# Fitting a minibinder to DinB

The target is the damage-inducible protein DinB from Candidatus Sumerlaeota: MNDISPARFVLDFNTNALRTVRLVRTFTDADLDLRPGEGSMTTAEQFNHLCACHNFMRGVLEDESPTTELFHKSYDVSSVKAAIASLGGSIGQVQSAASRVTQGMWEEKISPFGLDWLMTRGQMAYLMIEHEVHHRGQLTVYARVAGHTPVNLYLPVDDTVLNI

The starting design is a 90-residue minibinder: MRRRSDESDRVIRRLLAVLATFRRRLKAIKNSAKDDGDPTSRELLALISEFYFFAFFAERIIPYLPSGAEEFEEELSRIEEELREVRRKS

Folding the sequences together gives this model.
């Protein structure tokens, strides 16, 4: 079920990514340097990480060799408004890449991190959604530590959350 | 038949090779910081993102590695601790 088609993936990715952005909107710029535990990411580092993982997901979908090079980009996360814009850009790149994936490409095995023919493109793409949900869950704790009450993550969401 | 064990060994070797790459990059970042007086925050941030995602990814394939994974898990933990130390200083 989870890796049936690229069309189903686009629906699942869009829902999860927009839920992430809605959570990001609950933060303020004063929260960006929050590090809730010793050695953890800051709020800003979490936002940049999400953008980088969207770029890695784009690479998987565009059959770019999915290696560590895809994490070398940095994103403007200097304010919550800038982070939302950066997320909108990286989300849009995944949506565009996914629209070009054929069922044949979806089912082809790929070699993430040079691990030859380990999993299908579809399996890797859905693993990246799981990863997004993982970080979104962490960010609900960040929001509460910062003194906010996160919205219910499962309420309906649309792309108006990207409006700055 | 030990088909799973042979595949396990190949996967473990590949995972360890990736960890060796992370260790080399972390060493380079630490050496650059000594030369300039500051770690390069962009390079450190990228390494942090890559390492956390790789650890997440490896966790999903390790259940098929009933033996031999101990070395990988130990090395992963060592790199994570060193990364935490570098982050405390930044």
């Amino acid at each position: 079920m989870n890796d049936i088609s690229p069309a189903r993936f686009v629906l699942d990715f869009n829902t999860n990514a927009l839920r992430t952005v809605r959570l990001v909107r609950t933060f303020t710029d004063a929260d960006l340097d929050l590090r809730p535990g010793e050695g953890s990411m800051t709020t800003a580092e979490q936002f940049n990480h999400l953008c980088a993982c969207h770029n890695f997901m784009r690479g998987v979908l565009e059959d770019e060799s999915p290696t560590t090079e895809l994490f070398h980009k940095s994103y403007d996360v200097s304010s919550v408004k800038a982070a939302i814009a950066s997320l909108g850009g990286s989300i849009g790149q995944v949506q565009s890449a996914a629209s070009r994936v054929t069922q044949g490409m979806w089912e082809e095995k790929i070699s993430p991190f040079g691990l030859d023919w380990l999993m299908t493109r579809g399996q890797m793409a859905y693993l990246m959604i799981e990863h997004e949900v993982h970080h979104r869950g962490q960010l609900t704790v960040y929001a509460r530590v910062a003194g906010h009450t996160p919205v219910n993550l499962y309420l309906p969401v649309d792309d108006t959350v990207l409006n700055i | 038949m030990r088909r799973r064990s042979d595949e396990s060994d190949r996967v473990i070797r590949r995972l360890l090779a990736v960890l060796a790459t992370f260790r080399r990059r972390l060493k380079a970042i630490k050496n650059s910081a000594k030369d300039d007086g500051d770690p390069t925050s962009r390079e450190l941030l990228a390494l942090i993102s890559e390492f956390y995602f790789f650890a997440f990814f490896a966790e999903r394939i390790i259940p098929y590695l009933p033996s031999g994974a101990e070395e990988f898990e130990e090395e992963l933990s060592r790199i994570e601790e060193e990364l935490r130390e570098v982050r405390r200083k930044s």

The site on DinB combines helices and loops. Its hydrophobic residues include Phe56, Phe71, Phe113, Met124, Leu127 and Met128, and its polar ones include Glu45, His49, Glu130 and His131. The binder lays its second helix across this surface, with its first and third helices reaching the edges.

All structures and effects on binding described here are inferred by computation, not observed in an experiment. Each trial edits the working design, meaning the best so far, and is compared with it.

## The second helix and its contacts

Trial 1 changes the binder's phenylalanine 53 to leucine, and predicted binding is reduced. The phenylalanine sits mid-helix in a pocket formed by the target's Phe56, Phe71, Phe113, Met124, Met128 and His131. Leucine loses touch with Phe113 and Met124, which suggests that it fills the pocket less well. The edit is dropped.

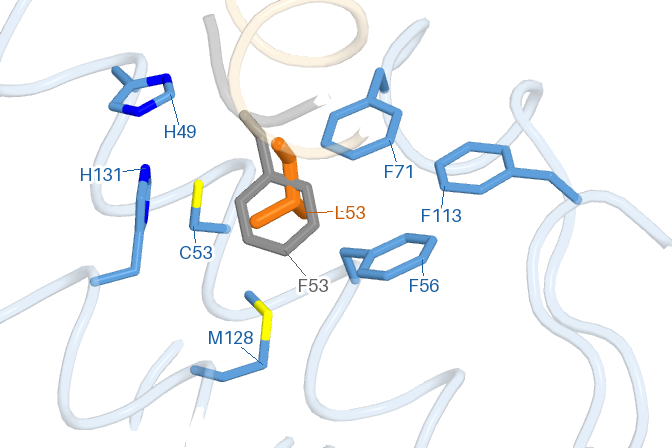
Phenylalanine 53 to leucine near the target's Phe56, Phe71, Phe113 and His131, with the old side chain gray, the new one orange and target residues blue. The close-ups each come from a single predicted structure, whose polar contacts are dashed; the text counts only contacts that most of the models share.

In trial 2, arginine 60 to lysine leaves predicted binding essentially unchanged. Both side chains lie against the target's Leu127 and form a salt bridge with its Glu130, so either long, positive residue seems to serve. Arginine stays.

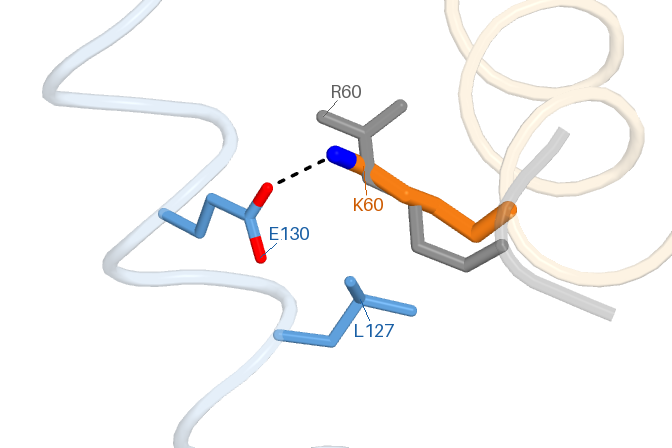
Arginine 60 to lysine beside the target's Leu127 and Glu130.

Trial 3, arginine 42 to lysine, also makes little difference to the calculation. Early in the second helix, the arginine rests on the target's Ser74, which lysine only grazes. That contact appears to matter little, and the working design keeps arginine.

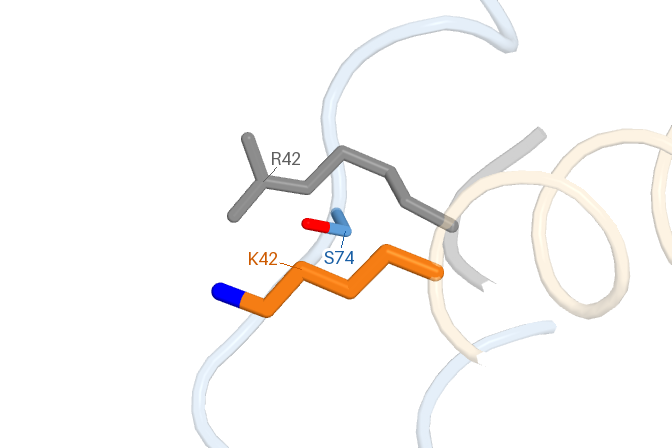
Arginine 42 to lysine next to the target's Ser74.

Trial 4 takes tyrosine 52 to valine, and the calculation favors it. Tyrosine contacts the target's Met41, while valine reaches both Met41 and His49. A compact, branched side chain may nestle between them more easily than a long aromatic one. Val52 joins the working design.

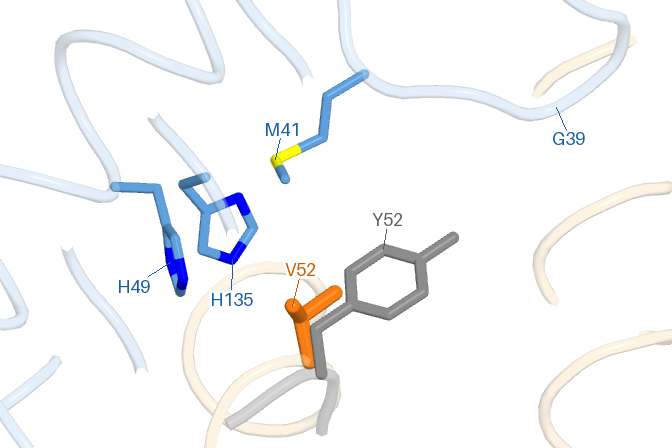
Tyrosine 52 to valine, with the target's Met41, His49 and His135.

Trial 5 pairs phenylalanine 56 to tryptophan with isoleucine 62 to valine. Predicted binding is improved. The binder's Trp56 meets the same target residues as its predecessor: Leu127, Glu130, His131 and His134. Its broader ring system, with a polar NH, plausibly suits this partly polar surface. Position 62 has no lasting target contact before or after, but neither edit is tested alone, so the credit cannot be assigned. Both are carried forward.

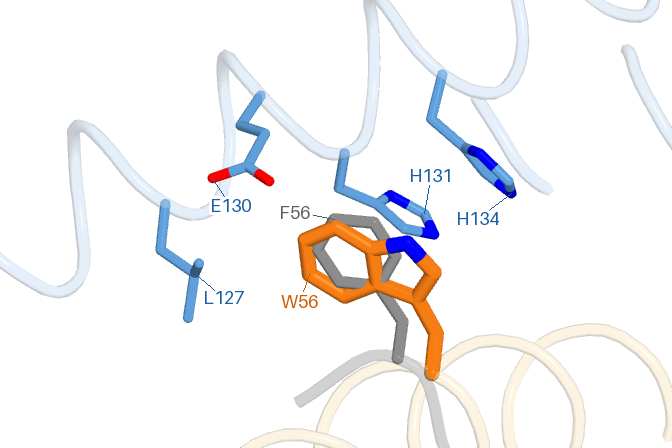
Phenylalanine 56 to tryptophan against the target's Leu127, Glu130, His131 and His134.

## The aromatic pocket and the first helix

Trial 6 combines arginine 14 to alanine with phenylalanine 53 to tryptophan, a pair the calculation disfavors. On the first helix, Arg14 hydrogen bonds to the backbone of the target's Gly114 and leans on Leu115, whereas alanine merely brushes that loop. Trp53 keeps most of the pocket contacts but loses the target's Cys53, which Phe53 touches in the working design. The lost hydrogen bond, the bulkier ring or both could be responsible. Neither edit is kept.

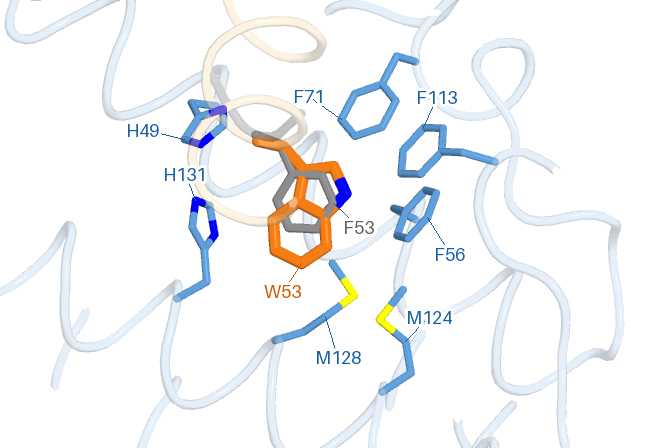
Phenylalanine 53 to tryptophan among the target's Phe56, Phe71, Phe113 and Met128.

With glutamate 7 to glutamine in trial 7, predicted binding is about the same. Neither side chain at this first-helix position holds a contact with DinB, so there is little for the loss of charge to affect directly. Glutamate remains.

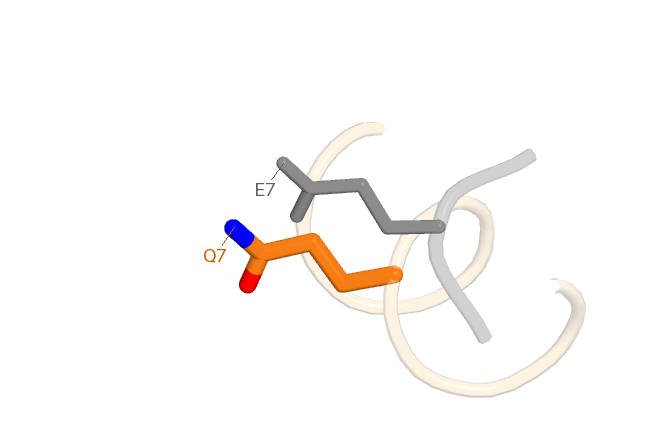
Glutamate 7 to glutamine, with no target residue close enough to be drawn.

In trial 8, phenylalanine 53 becomes methionine, and predicted binding is sharply reduced. Methionine still reaches the target's Phe71, Met128 and His131, but gives up Cys53, Phe56, Phe113 and Met124. It is hydrophobic, yet a slim, flexible chain seems a poor substitute for a flat ring here. The edit is discarded.

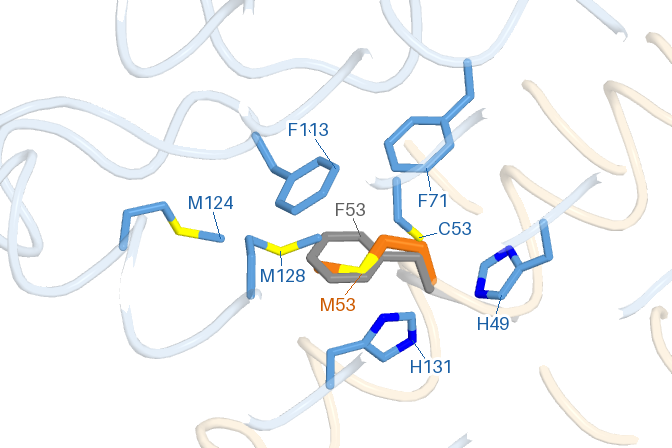
Phenylalanine 53 to methionine, with the target's Cys53, Phe71, Phe113, Met128 and His131.

Trial 9 repeats phenylalanine 53 to leucine, now alongside Val52, Trp56 and Val62, and it is again disfavored. Leucine misses the target's Cys53, Phe113 and Met124, and several first-helix contacts rearrange. The neighboring edits evidently do not compensate for the smaller side chain, so Phe53 stays.

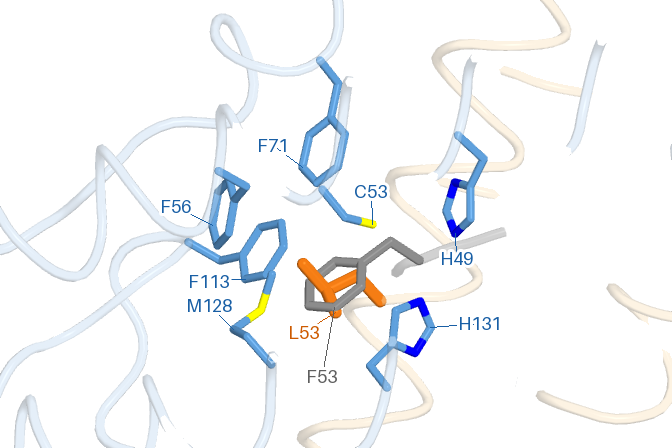
Phenylalanine 53 to leucine near the target's Cys53, Phe56, Phe71 and Phe113.

Valine 11 to isoleucine, in trial 10, has no appreciable effect on predicted binding. Both residues touch the target's Leu115 from the first helix, and the extra carbon finds no new partner. Valine is retained.

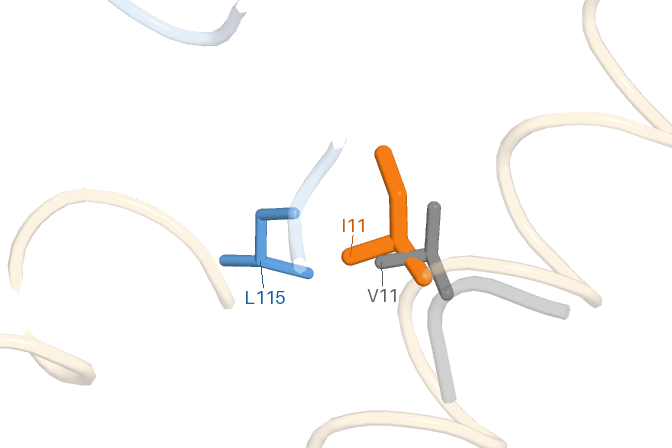
Valine 11 to isoleucine beside the target's Leu115.

Trial 11 changes phenylalanine 53 to tyrosine, and the calculation strongly disfavors it. Tyrosine touches the same target residues as phenylalanine, so those contacts do not explain the result. Its hydroxyl may crowd the pocket, or be buried without a hydrogen-bonding partner. Taken with the other variants, this suggests a pocket selective for both shape and a nonpolar side chain. The edit is dropped.

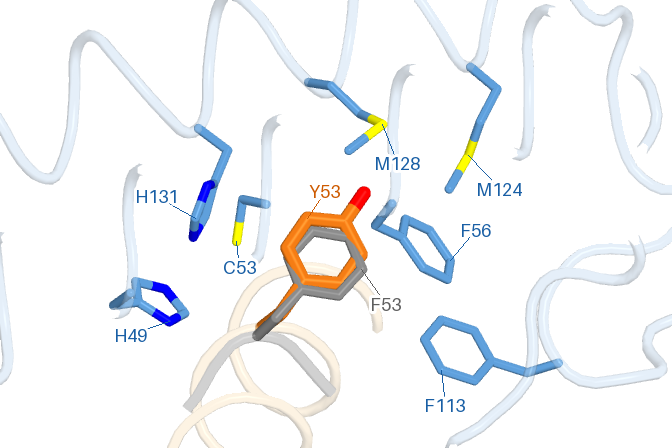
Phenylalanine 53 to tyrosine among the target's Cys53, Phe56, Phe113, Met124 and Met128.

## The loops around Ser40 and Phe71

Trial 12 makes two edits, alanine 46 to aspartate and arginine 87 to proline. Together they reduce predicted binding. Position 46 touches the target's His72 either way. On the third helix, Arg87 forms a salt bridge with the target's Glu45 and hydrogen bonds to the backbone of Gly39 and Ser40, despite lying near the like-charged Arg35. Proline loses all of this and tends to disrupt helices. That is a plausible cause, though the new charge at position 46 may also contribute. Both edits are set aside.

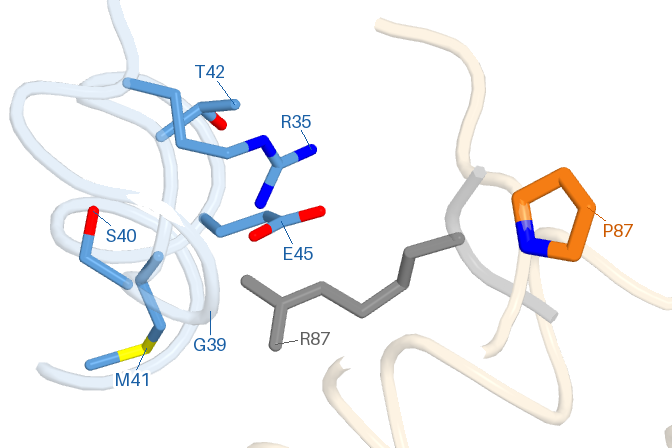
Arginine 87 to proline near the target's Arg35, Gly39, Ser40 and Glu45.

In trial 13, arginine 42 to leucine comes with glutamate 50 to lysine, and predicted binding is greatly reduced. Beforehand, Arg42 only skims the target's Ser74, while Glu50 lies against its Thr68 and Phe71. Afterward the binder cannot be placed reliably, so there are no new contacts to interpret. The pair removes a positive charge at one position and reverses a charge at the other, and either could matter. Neither is adopted.

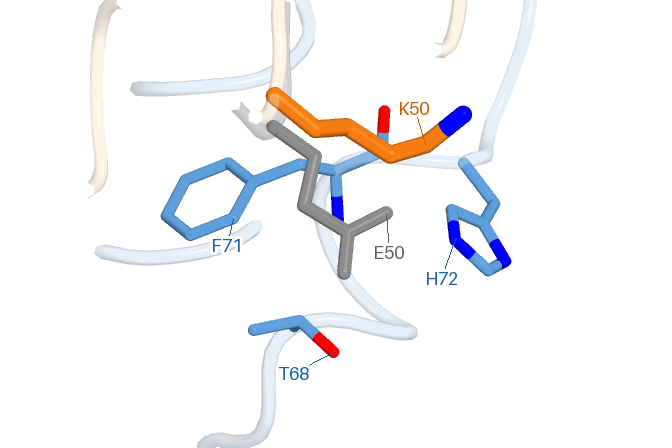
Glutamate 50 to lysine, with the target's Thr68, Phe71 and His72.

Trial 14 changes glutamate 50 to alanine, and predicted binding is improved. Alanine gives up the target's Thr68 but keeps Phe71. Meanwhile the binder's Arg25 trades a hydrogen bond with His72 for one with the backbone of Phe71. A small, neutral, helix-friendly residue may sit better against that aromatic ring than a long, charged one. This would also fit the lysine result, although that edit was not tested alone. Ala50 enters the working design.

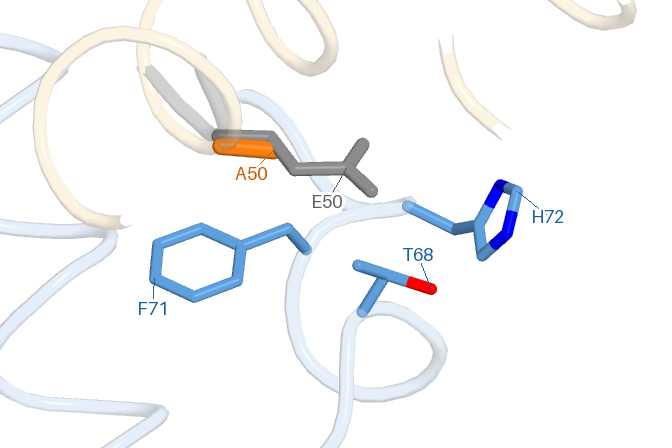
Glutamate 50 to alanine beside the target's Thr68, Phe71 and His72.

## The surfaces around Pro112 and Met41

Trial 15, phenylalanine 57 to alanine, is heavily disfavored by the calculation. One turn along from the binder's Phe53, this ring covers the target's Pro112, Phe113, Met119, Met124 and Leu127. Alanine maintains no contact with them, and the loss of so much hydrophobic packing probably accounts for the drop. Phe57 stays.

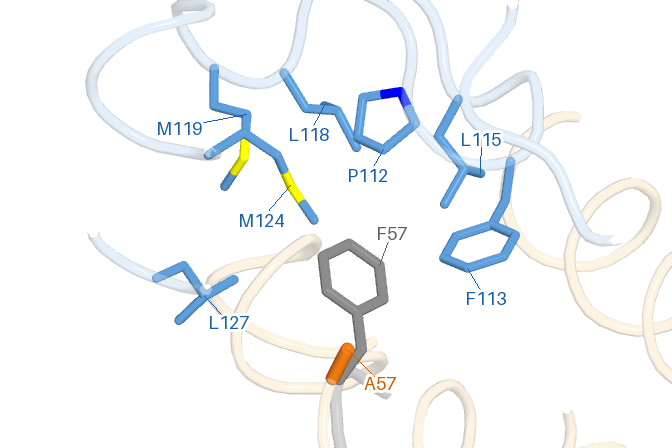
Phenylalanine 57 to alanine near the target's Pro112, Phe113, Met119, Met124 and Leu127.

In trial 16, isoleucine 48 to phenylalanine leaves predicted binding roughly where it was. Either residue rests against the target's Met41, and the larger ring reaches nothing further. The position seems to tolerate bulk without rewarding it, and isoleucine is kept.

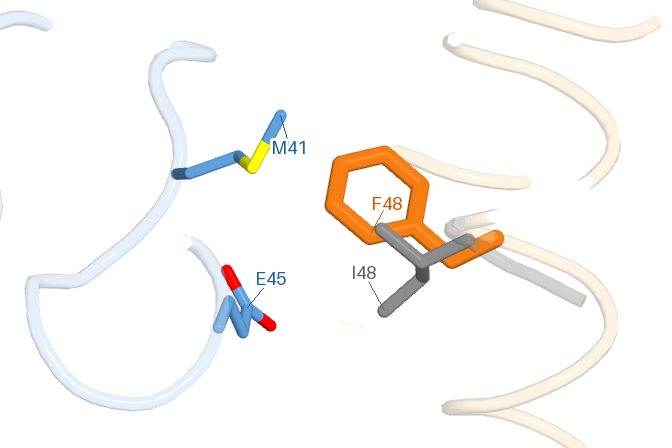
Isoleucine 48 to phenylalanine, with the target's Met41 and Glu45.

## The whole interface

The best design overall is the one from trial 14. It carries glutamate 50 to alanine, tyrosine 52 to valine, phenylalanine 56 to tryptophan and isoleucine 62 to valine. Its interface is modelled with confidence, and its predicted binding is much improved over the start.

Its sequence is: MRRRSDESDRVIRRLLAVLATFRRRLKAIKNSAKDDGDPTSRELLALISAFVFFAWFAERIVPYLPSGAEEFEEELSRIEEELREVRRKS

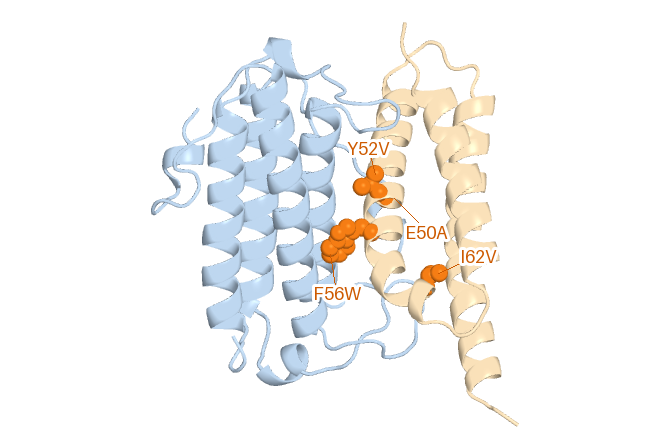
The final complex, with DinB pale blue, the binder pale orange and the side chains that differ from the start as orange spheres.

Against this target, the predictions favor a helix anchored by phenylalanines at binder positions 53 and 57. Position 53 is demanding: leucine, methionine and tyrosine are all disfavored, as is tryptophan when paired with alanine at 14. Position 57 appears to need a large hydrophobic side chain to cover the target's Pro112 and Phe113.

Beside these anchors, the calculation prefers small, nonpolar residues: alanine at 50 against the target's Phe71, and valine at 52 against its Met41 and His49. Tryptophan at 56 is favored in combination with valine at 62. Extra bulk at 11 or 48 brings no predicted gain.

At the edges, either arginine or lysine at 60 can pair with the target's Glu130. The binder's Arg14 and Arg87, which hydrogen bond to target loop backbones, look worth keeping, though each was only removed alongside another edit. The clearest things the predictions argue against are shrinking either anchor, adding a hydroxyl at 53, and combining leucine at 42 with lysine at 50.